# Designing a minibinder for a helical backbone metal receptor

The target is a helical backbone metal receptor from Enterobacterales.

Target sequence: MKSFLNIAPHRSIWLAFSFLLYGFLYSFLYGFSAPLYAAASRVISLAPSTTELAYAAGLGDQLIAVSAYSDYPEAAKNLEQVADWQGINVERIIALKPDLILAWRGGNPQRPLEQLAALGIPIFYSDVKKVEDVAAELERLADYSPSPD

Starting binder: SKELLMIIMRIAIALAFDKYVKSAIEELAEEKKKNGDGDGKPTEEEREAIYDRAMEFRDEMREELRRLQ

Predicted starting complex, target first:
Amino acid sequence: MKSFLNIAPHRSIWLAFSFLLYGFLYSFLYGFSAPLYAAASRVISLAPSTTELAYAAGLGDQLIAVSAYSDYPEAAKNLEQVADWQGINVERIIALKPDLILAWRGGNPQRPLEQLAALGIPIFYSDVKKVEDVAAELERLADYSPSPD
Amino acid sequence: SKELLMIIMRIAIALAFDKYVKSAIEELAEEKKKNGDGDGKPTEEEREAIYDRAMEFRDEMREELRRLQ
């Protein structure tokens, strides 16, 4: 019979590992190694799909501008439009002072986004290749929501 | 859950709309360049027609999703 108790980890070793793991999770949770914007307050969505994604992730009350054809939920129709198929109104976006931009990687033009990123505005890139990606993006985007309870 | 699935499907419909519009505009622009037609950009009327068709398709998909509830 093997001495499985001799290969079992010492309790102090497991406590030390747990302590290090909690320290790592604690640092990650409080964002010292994460983006400065743990919760967003002024969000701009540059596509109809990212508008619906924002509402589903709990950021609806933080949206201050959307794209053309952002028609759901009904509240999105009341928001200022700063993007369409032709492009992105970079000057207006800067003037609105957003702290998060939601962009569709498949269609929003890259150069205006690079301009906005160069000014230090965080950009969440939506890049859905399959349906499962939507759920993952919802989870990722919900981290910017100011109190998920 | 059923509610989460409906949300995911609705977002997928919105993405299909976005992809359709982009693809249709790009195909029209490419055809115009081949034919030397204008500056290779869709006219306002052509863009509106593309969006109208995209919205019809999106509305049909949204209605079908409601029926699955």

Every structure and binding outcome described here comes from computation, not from measurement.

## The binder's first helix

What happens when helix 1 takes L15W and F17Y?

Prediction: This design is a far poorer predicted binder than the start. Binder L15 rests against the target's S49, W104 and V128, whereas tryptophan reaches V128 and K129, hydrogen-bonding to the V128 backbone. Y17 only grazes target P48 and Y69, and binder K19 loses target W104. Extra bulk may be costly at either position.

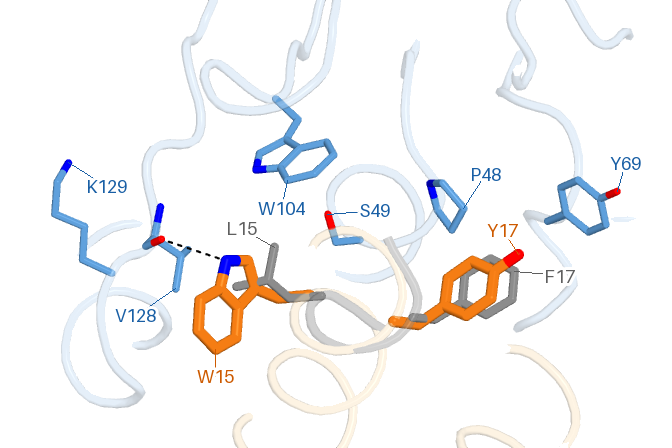
L15W and F17Y near target P48, Y69, W104 and V128, with old side chains gray, new ones orange and target residues blue. Each close-up shows one of several predicted models, with close polar atoms joined by dashes; the description keeps to bonds found in a majority of the models.

How do R10E and L15F fare in the same helix?

Prediction: Predicted affinity decreases. Binder R10 forms a salt bridge with target E52 and leans on Y72; glutamate gives up both and brings a like charge near E52. F15 keeps leucine's partners and adds target S126, but the binder settles differently, and its R62 loses a salt bridge to target D71.

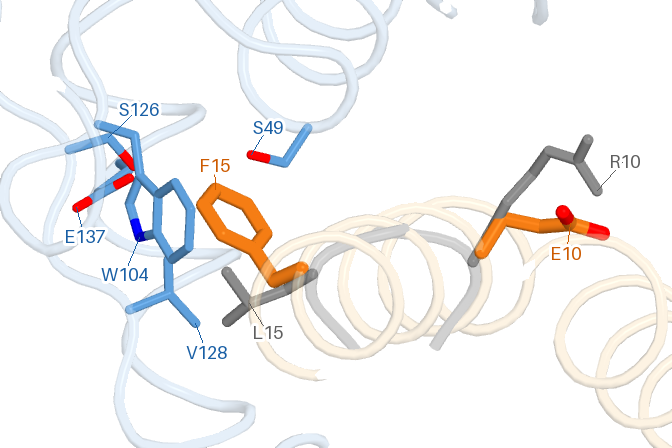
L15F and R10E near target S49, W104 and V128, with the old binder laid onto the new pose.

What about R10A in helix 1 with R47H in helix 2?

Prediction: The pair is inferior by the score. H47 stays against target W85 and adds a hydrogen bond to it, but A10 cannot replace arginine's contacts with target E52 and Y72. That loss plausibly outweighs the gain.

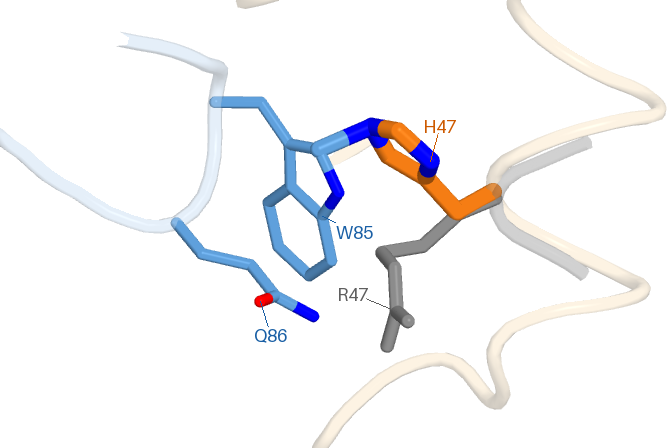
R47H beside target W85 and Q86.

How does the binder respond to R10Q, F17L and K22R in helix 1, plus R58P in helix 2?

Prediction: Predicted affinity falls sharply, and no reliable complex emerges. All the replaced residues touch the target, including K22 at target W104, G106 and G107, and R58 at target D71. Proline tends to break helices, making it a suspect, though its effect is not isolated.

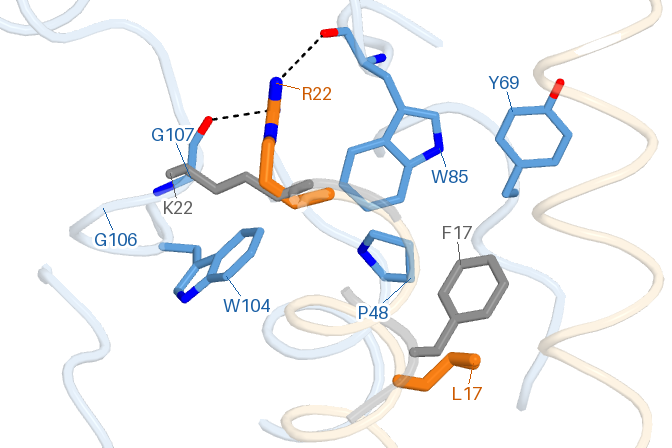
K22R and F17L with target P48, Y69, W104, G106 and G107.

## The second helix and the target's aromatic residues

What does M55H do on its own?

Prediction: It gives a much poorer predicted binder. Both side chains at this helix 2 position lie against target Y69, so the contacts do not explain the drop. Flexible, nonpolar methionine may fit the ring better than rigid, polar histidine.

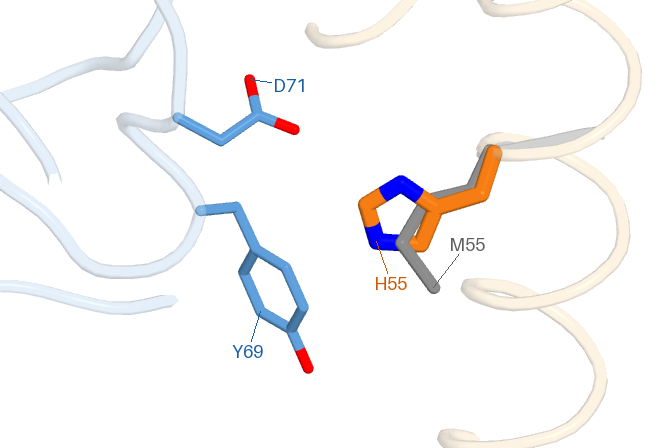
M55H beside target Y69 and D71.

What follows from K19M in helix 1 and R58S in helix 2?

Prediction: The design is far inferior by the score, with no dependable placement on the target. Binder K19 had touched target W104, and R58 had paired with target D71. Both positive charges disappear, and serine is too short to stand in for arginine.

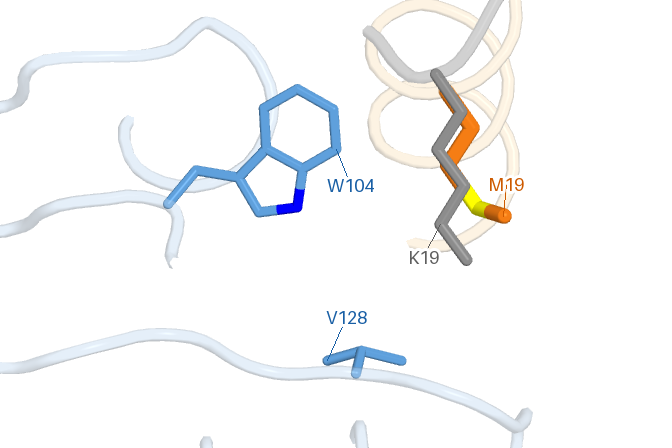
K19M near target W104 and V128.

And K22I in helix 1 with Y51I in helix 2?

Prediction: Predicted affinity is about unchanged, so the start remains the running best. I22 gives up lysine's hydrogen bond to the target's G106 backbone but reaches W85, while I51 keeps target Y69 and loses W85. Elsewhere, binder V21 gains target W85 and binder F17 loses its contacts. The changes may roughly cancel.

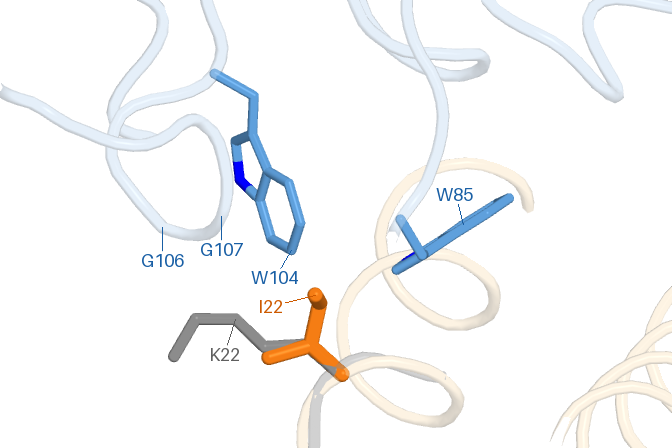
K22I among target W85, W104, G106 and G107.

## The middle of the first helix

What is the effect of I11W?

Prediction: Predicted affinity decreases steeply, and the model finds no convincing complex. Binder I11 nestles among E52, L53, V134 and L138 on the target's helices. This largely hydrophobic pocket probably has no room for tryptophan.

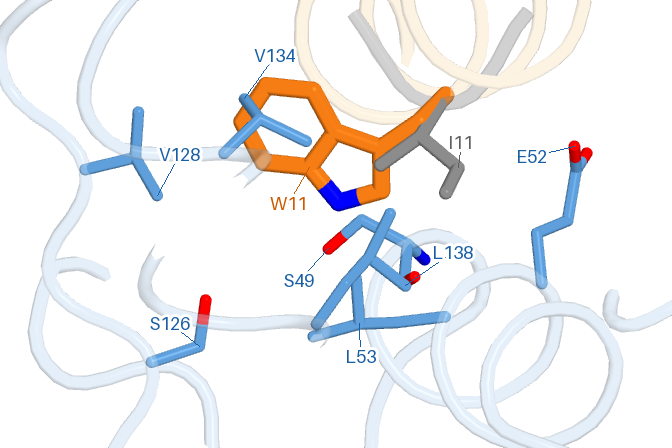
I11W among target E52, L53, V134 and L138.

What is the effect of L15V?

Prediction: This is a better predicted binder, and it becomes the running best. V15 keeps target S49 and V128 but lets go of W104, while binder K19 gains a hydrogen bond to the target's V128 backbone. A compact side chain may let the helix sit more comfortably. The K19 bond is unlikely to be the whole explanation, since it also appears in the R10A/R47H and K22I/Y51I designs.

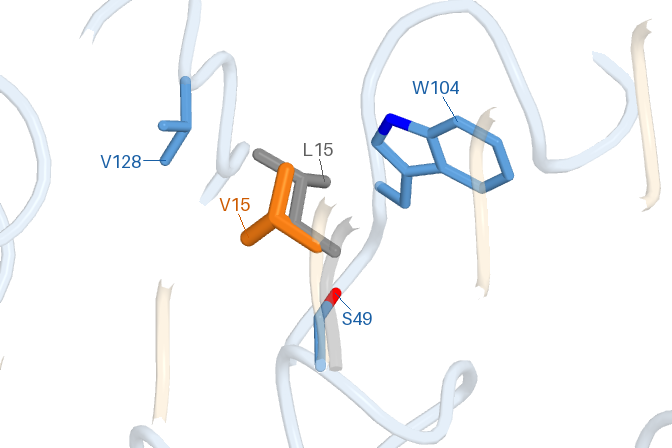
L15V beside target S49, W104 and V128.

How does D18W compare with the running best?

Prediction: It is inferior by the score. Binder D18 hydrogen-bonds to both the side chain and backbone of target S49. Tryptophan loses those bonds and spreads across target A47, P48, Y69, D84, W85 and W104. Broad contact apparently does not make up for well-placed polar bonds.

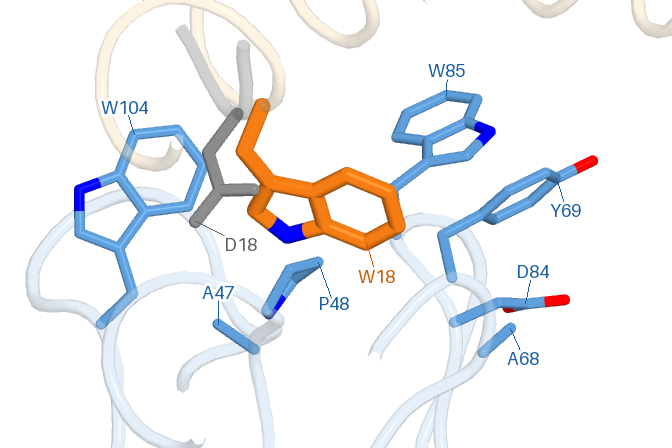
D18W with target A47, P48, Y69, D84, W85 and W104.

What comes of A12I, V15A and K19I, together with R58H in helix 2?

Prediction: The result is a far poorer predicted binder with no trustworthy docked position. Binder A12 had only brushed target V131. The other replacements shrink the side chain facing target S49 and V128, remove the amine that bonds to V128, and take away the arginine paired with D71. Any of them could contribute.

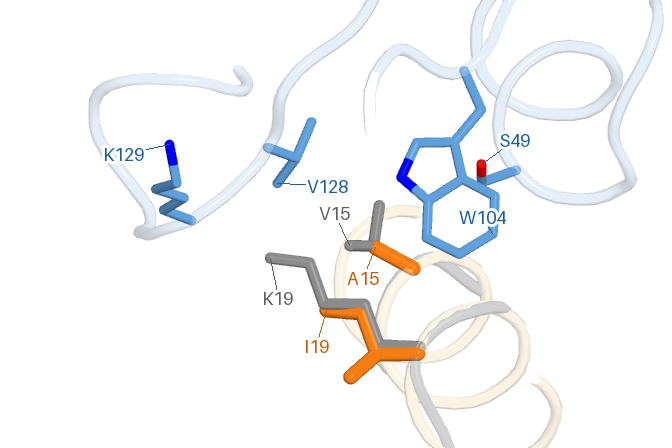
V15A and K19I near target S49, W104 and V128.

What about D18L, paired with R62Y in helix 2?

Prediction: Predicted affinity decreases. L18 still touches target S49 but cannot hydrogen-bond to it, and Y62 gives up arginine's salt bridges to target E52 and D71. The binder moves, and its I11 and A14 lose contacts. Either polar loss could be responsible.

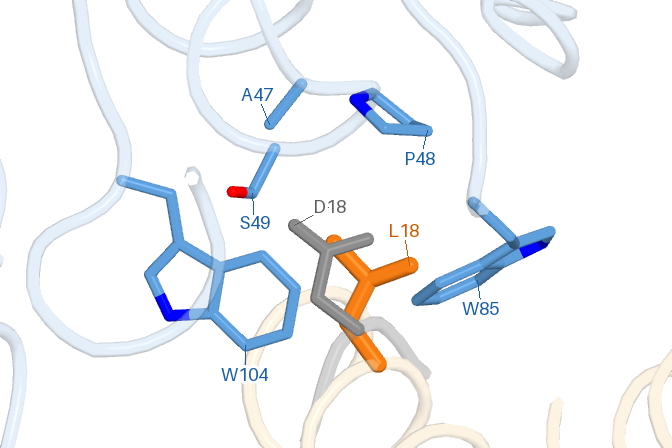
D18L beside target P48, S49, W85 and W104.

## The second helix and the target's loops

How do R47A and D59E fare in helix 2?

Prediction: The design is superior by the score, and both replacements join the running best. A47 still touches target W85, and position 59 has no lasting target contact before or after. Binder P42 now meets target W85, while binder E44 and R58 gain hydrogen bonds to target Q86 and the Y69 backbone, respectively. Removing the long arginine may let this end settle closer, though neither replacement is tested alone.

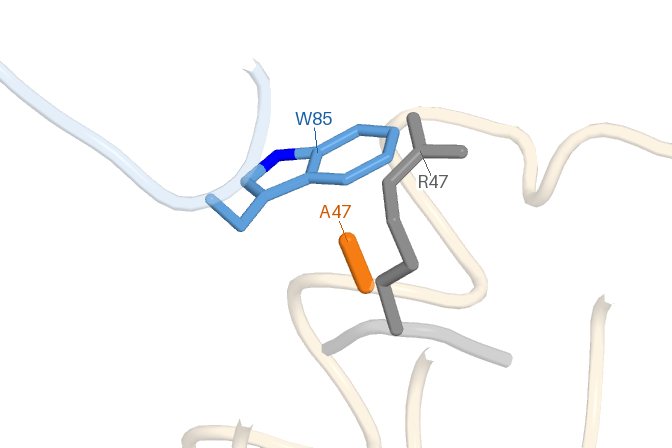
R47A beside target W85.

What happens with R58K and R62K, further along that helix?

Prediction: Predicted affinity decreases, although charge is conserved. K58 forms salt bridges with target E52 and D71 but loses the Y69 backbone bond. K62 loses its salt bridges, and binder E59 ends up near the like-charged target D71. Arginine's broad, branched tip probably serves this acidic patch better.

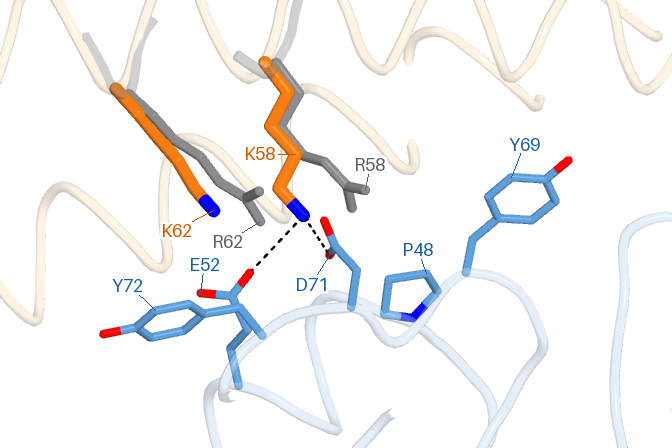
R58K and R62K with target E52, Y69, D71 and Y72.

## The first helix and the target's acidic residues

What do R10H, I11V, A14N and D18R do together?

Prediction: They make a much poorer predicted binder, whose position on the target is uncertain. Binder R10 had touched target Y72, I11 had filled the hydrophobic pocket, A14 had sat against target S49 and E52, and D18 had bonded to S49. Crowding at 14 and charge reversal at 18 are plausible causes, but cannot be separated from the rest.

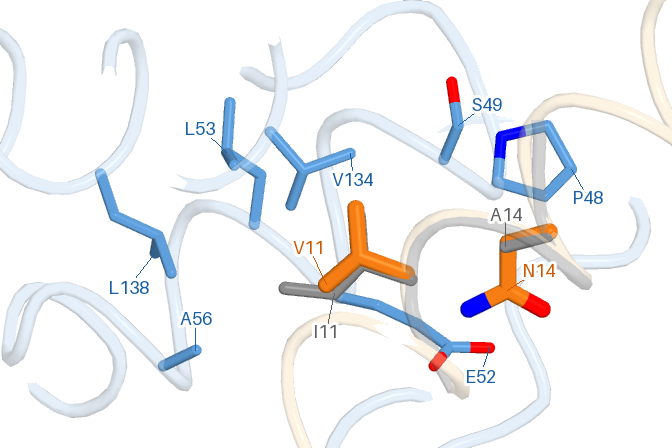
I11V and A14N near target S49, E52, L53 and V134, with the variant laid onto the earlier design's pose.

What about L4R, I7T and R10Q in helix 1, with D37V in the binder's loop?

Prediction: Predicted affinity increases, and all four replacements enter the running best. R4 forms a salt bridge with target E139, where leucine had no consistent contact. Q10 keeps target Y72 and hydrogen-bonds to E52, with which R10 no longer had a salt bridge. Position 7 still only skims target A56, and 37 has no regular partner. The new polar contacts are the likeliest reasons, though neither is isolated.

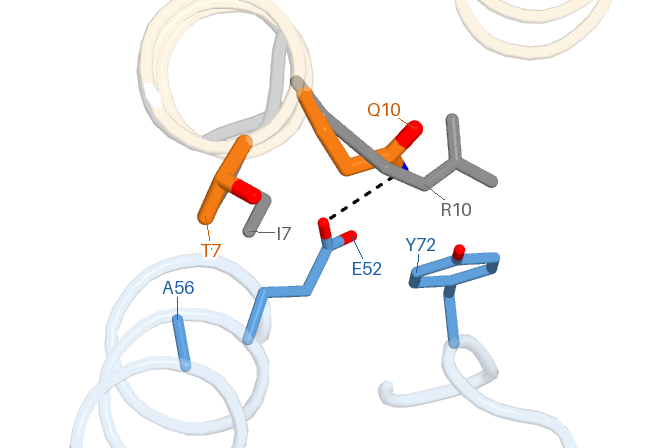
R10Q and I7T near target E52, A56 and Y72.

## Around the target's W85

What does Y51V do in helix 2?

Prediction: The design is about level by the score and is not kept. V51 holds target Y69 but loses W85, and binder M55 loses target Y69. As with the earlier isoleucine, an aromatic ring seems dispensable here.

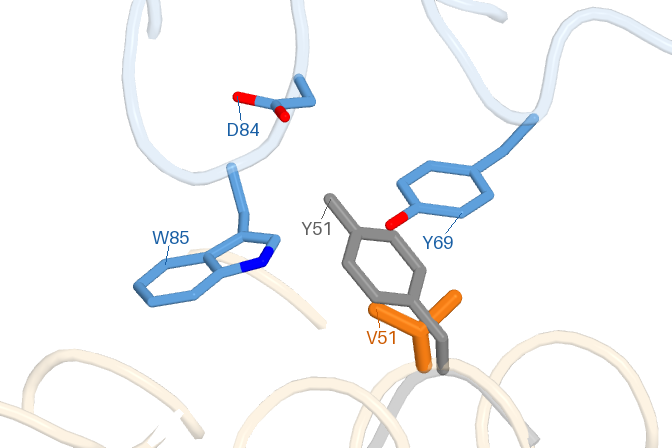
Y51V near target Y69, D84 and W85.

What about P42L in the binder's loop and R67K in helix 2?

Prediction: Predicted affinity holds roughly steady, and the running best stays. Leucine lies against target W85 as proline does, suggesting that either nonpolar side chain will serve. Neither residue at 67 makes a persistent target contact.

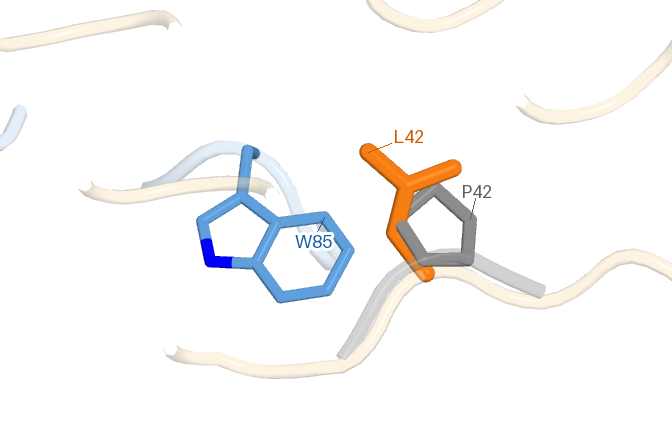
P42L beside target W85.

## The whole interface

The best design carries L4R, I7T, R10Q, L15V, D37V, R47A and D59E. It is a far better predicted binder than the start, and its interface is modelled with confidence.

Final binder: SKERLMTIMQIAIAVAFDKYVKSAIEELAEEKKKNGVGDGKPTEEEAEAIYDRAMEFREEMREELRRLQ

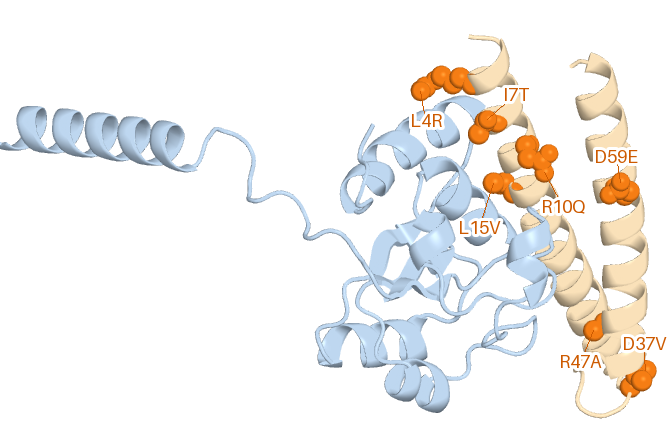
The final complex, with the target pale blue, the binder pale orange and side chains that differ from the start as orange spheres.

Along helix 1, the predictions favor isoleucine at 11 in the pocket lined by target L53, V134 and L138, compact valine at 15 against target V128, and aspartate at 18 bonding to target S49. Binder I8, A14 and F17 add nonpolar contact, and K19 and K22 bond to the target's backbone. With less direct evidence, they favor R4 facing target E139 and a hydrogen-bond donor at 10 facing target E52.

Along helix 2, they favor methionine at 55 against target Y69 and arginines at 58 and 62 for the acidic patch of target E52 and D71. Alanine suffices at 47 beside target W85, and position 51 and loop position 42 tolerate other nonpolar residues.

The predictions argue against large aromatics at binder positions 11, 15 and 18, histidine at 55, and combinations that give up the S49 hydrogen bonds or either helix 2 arginine at the acidic patch.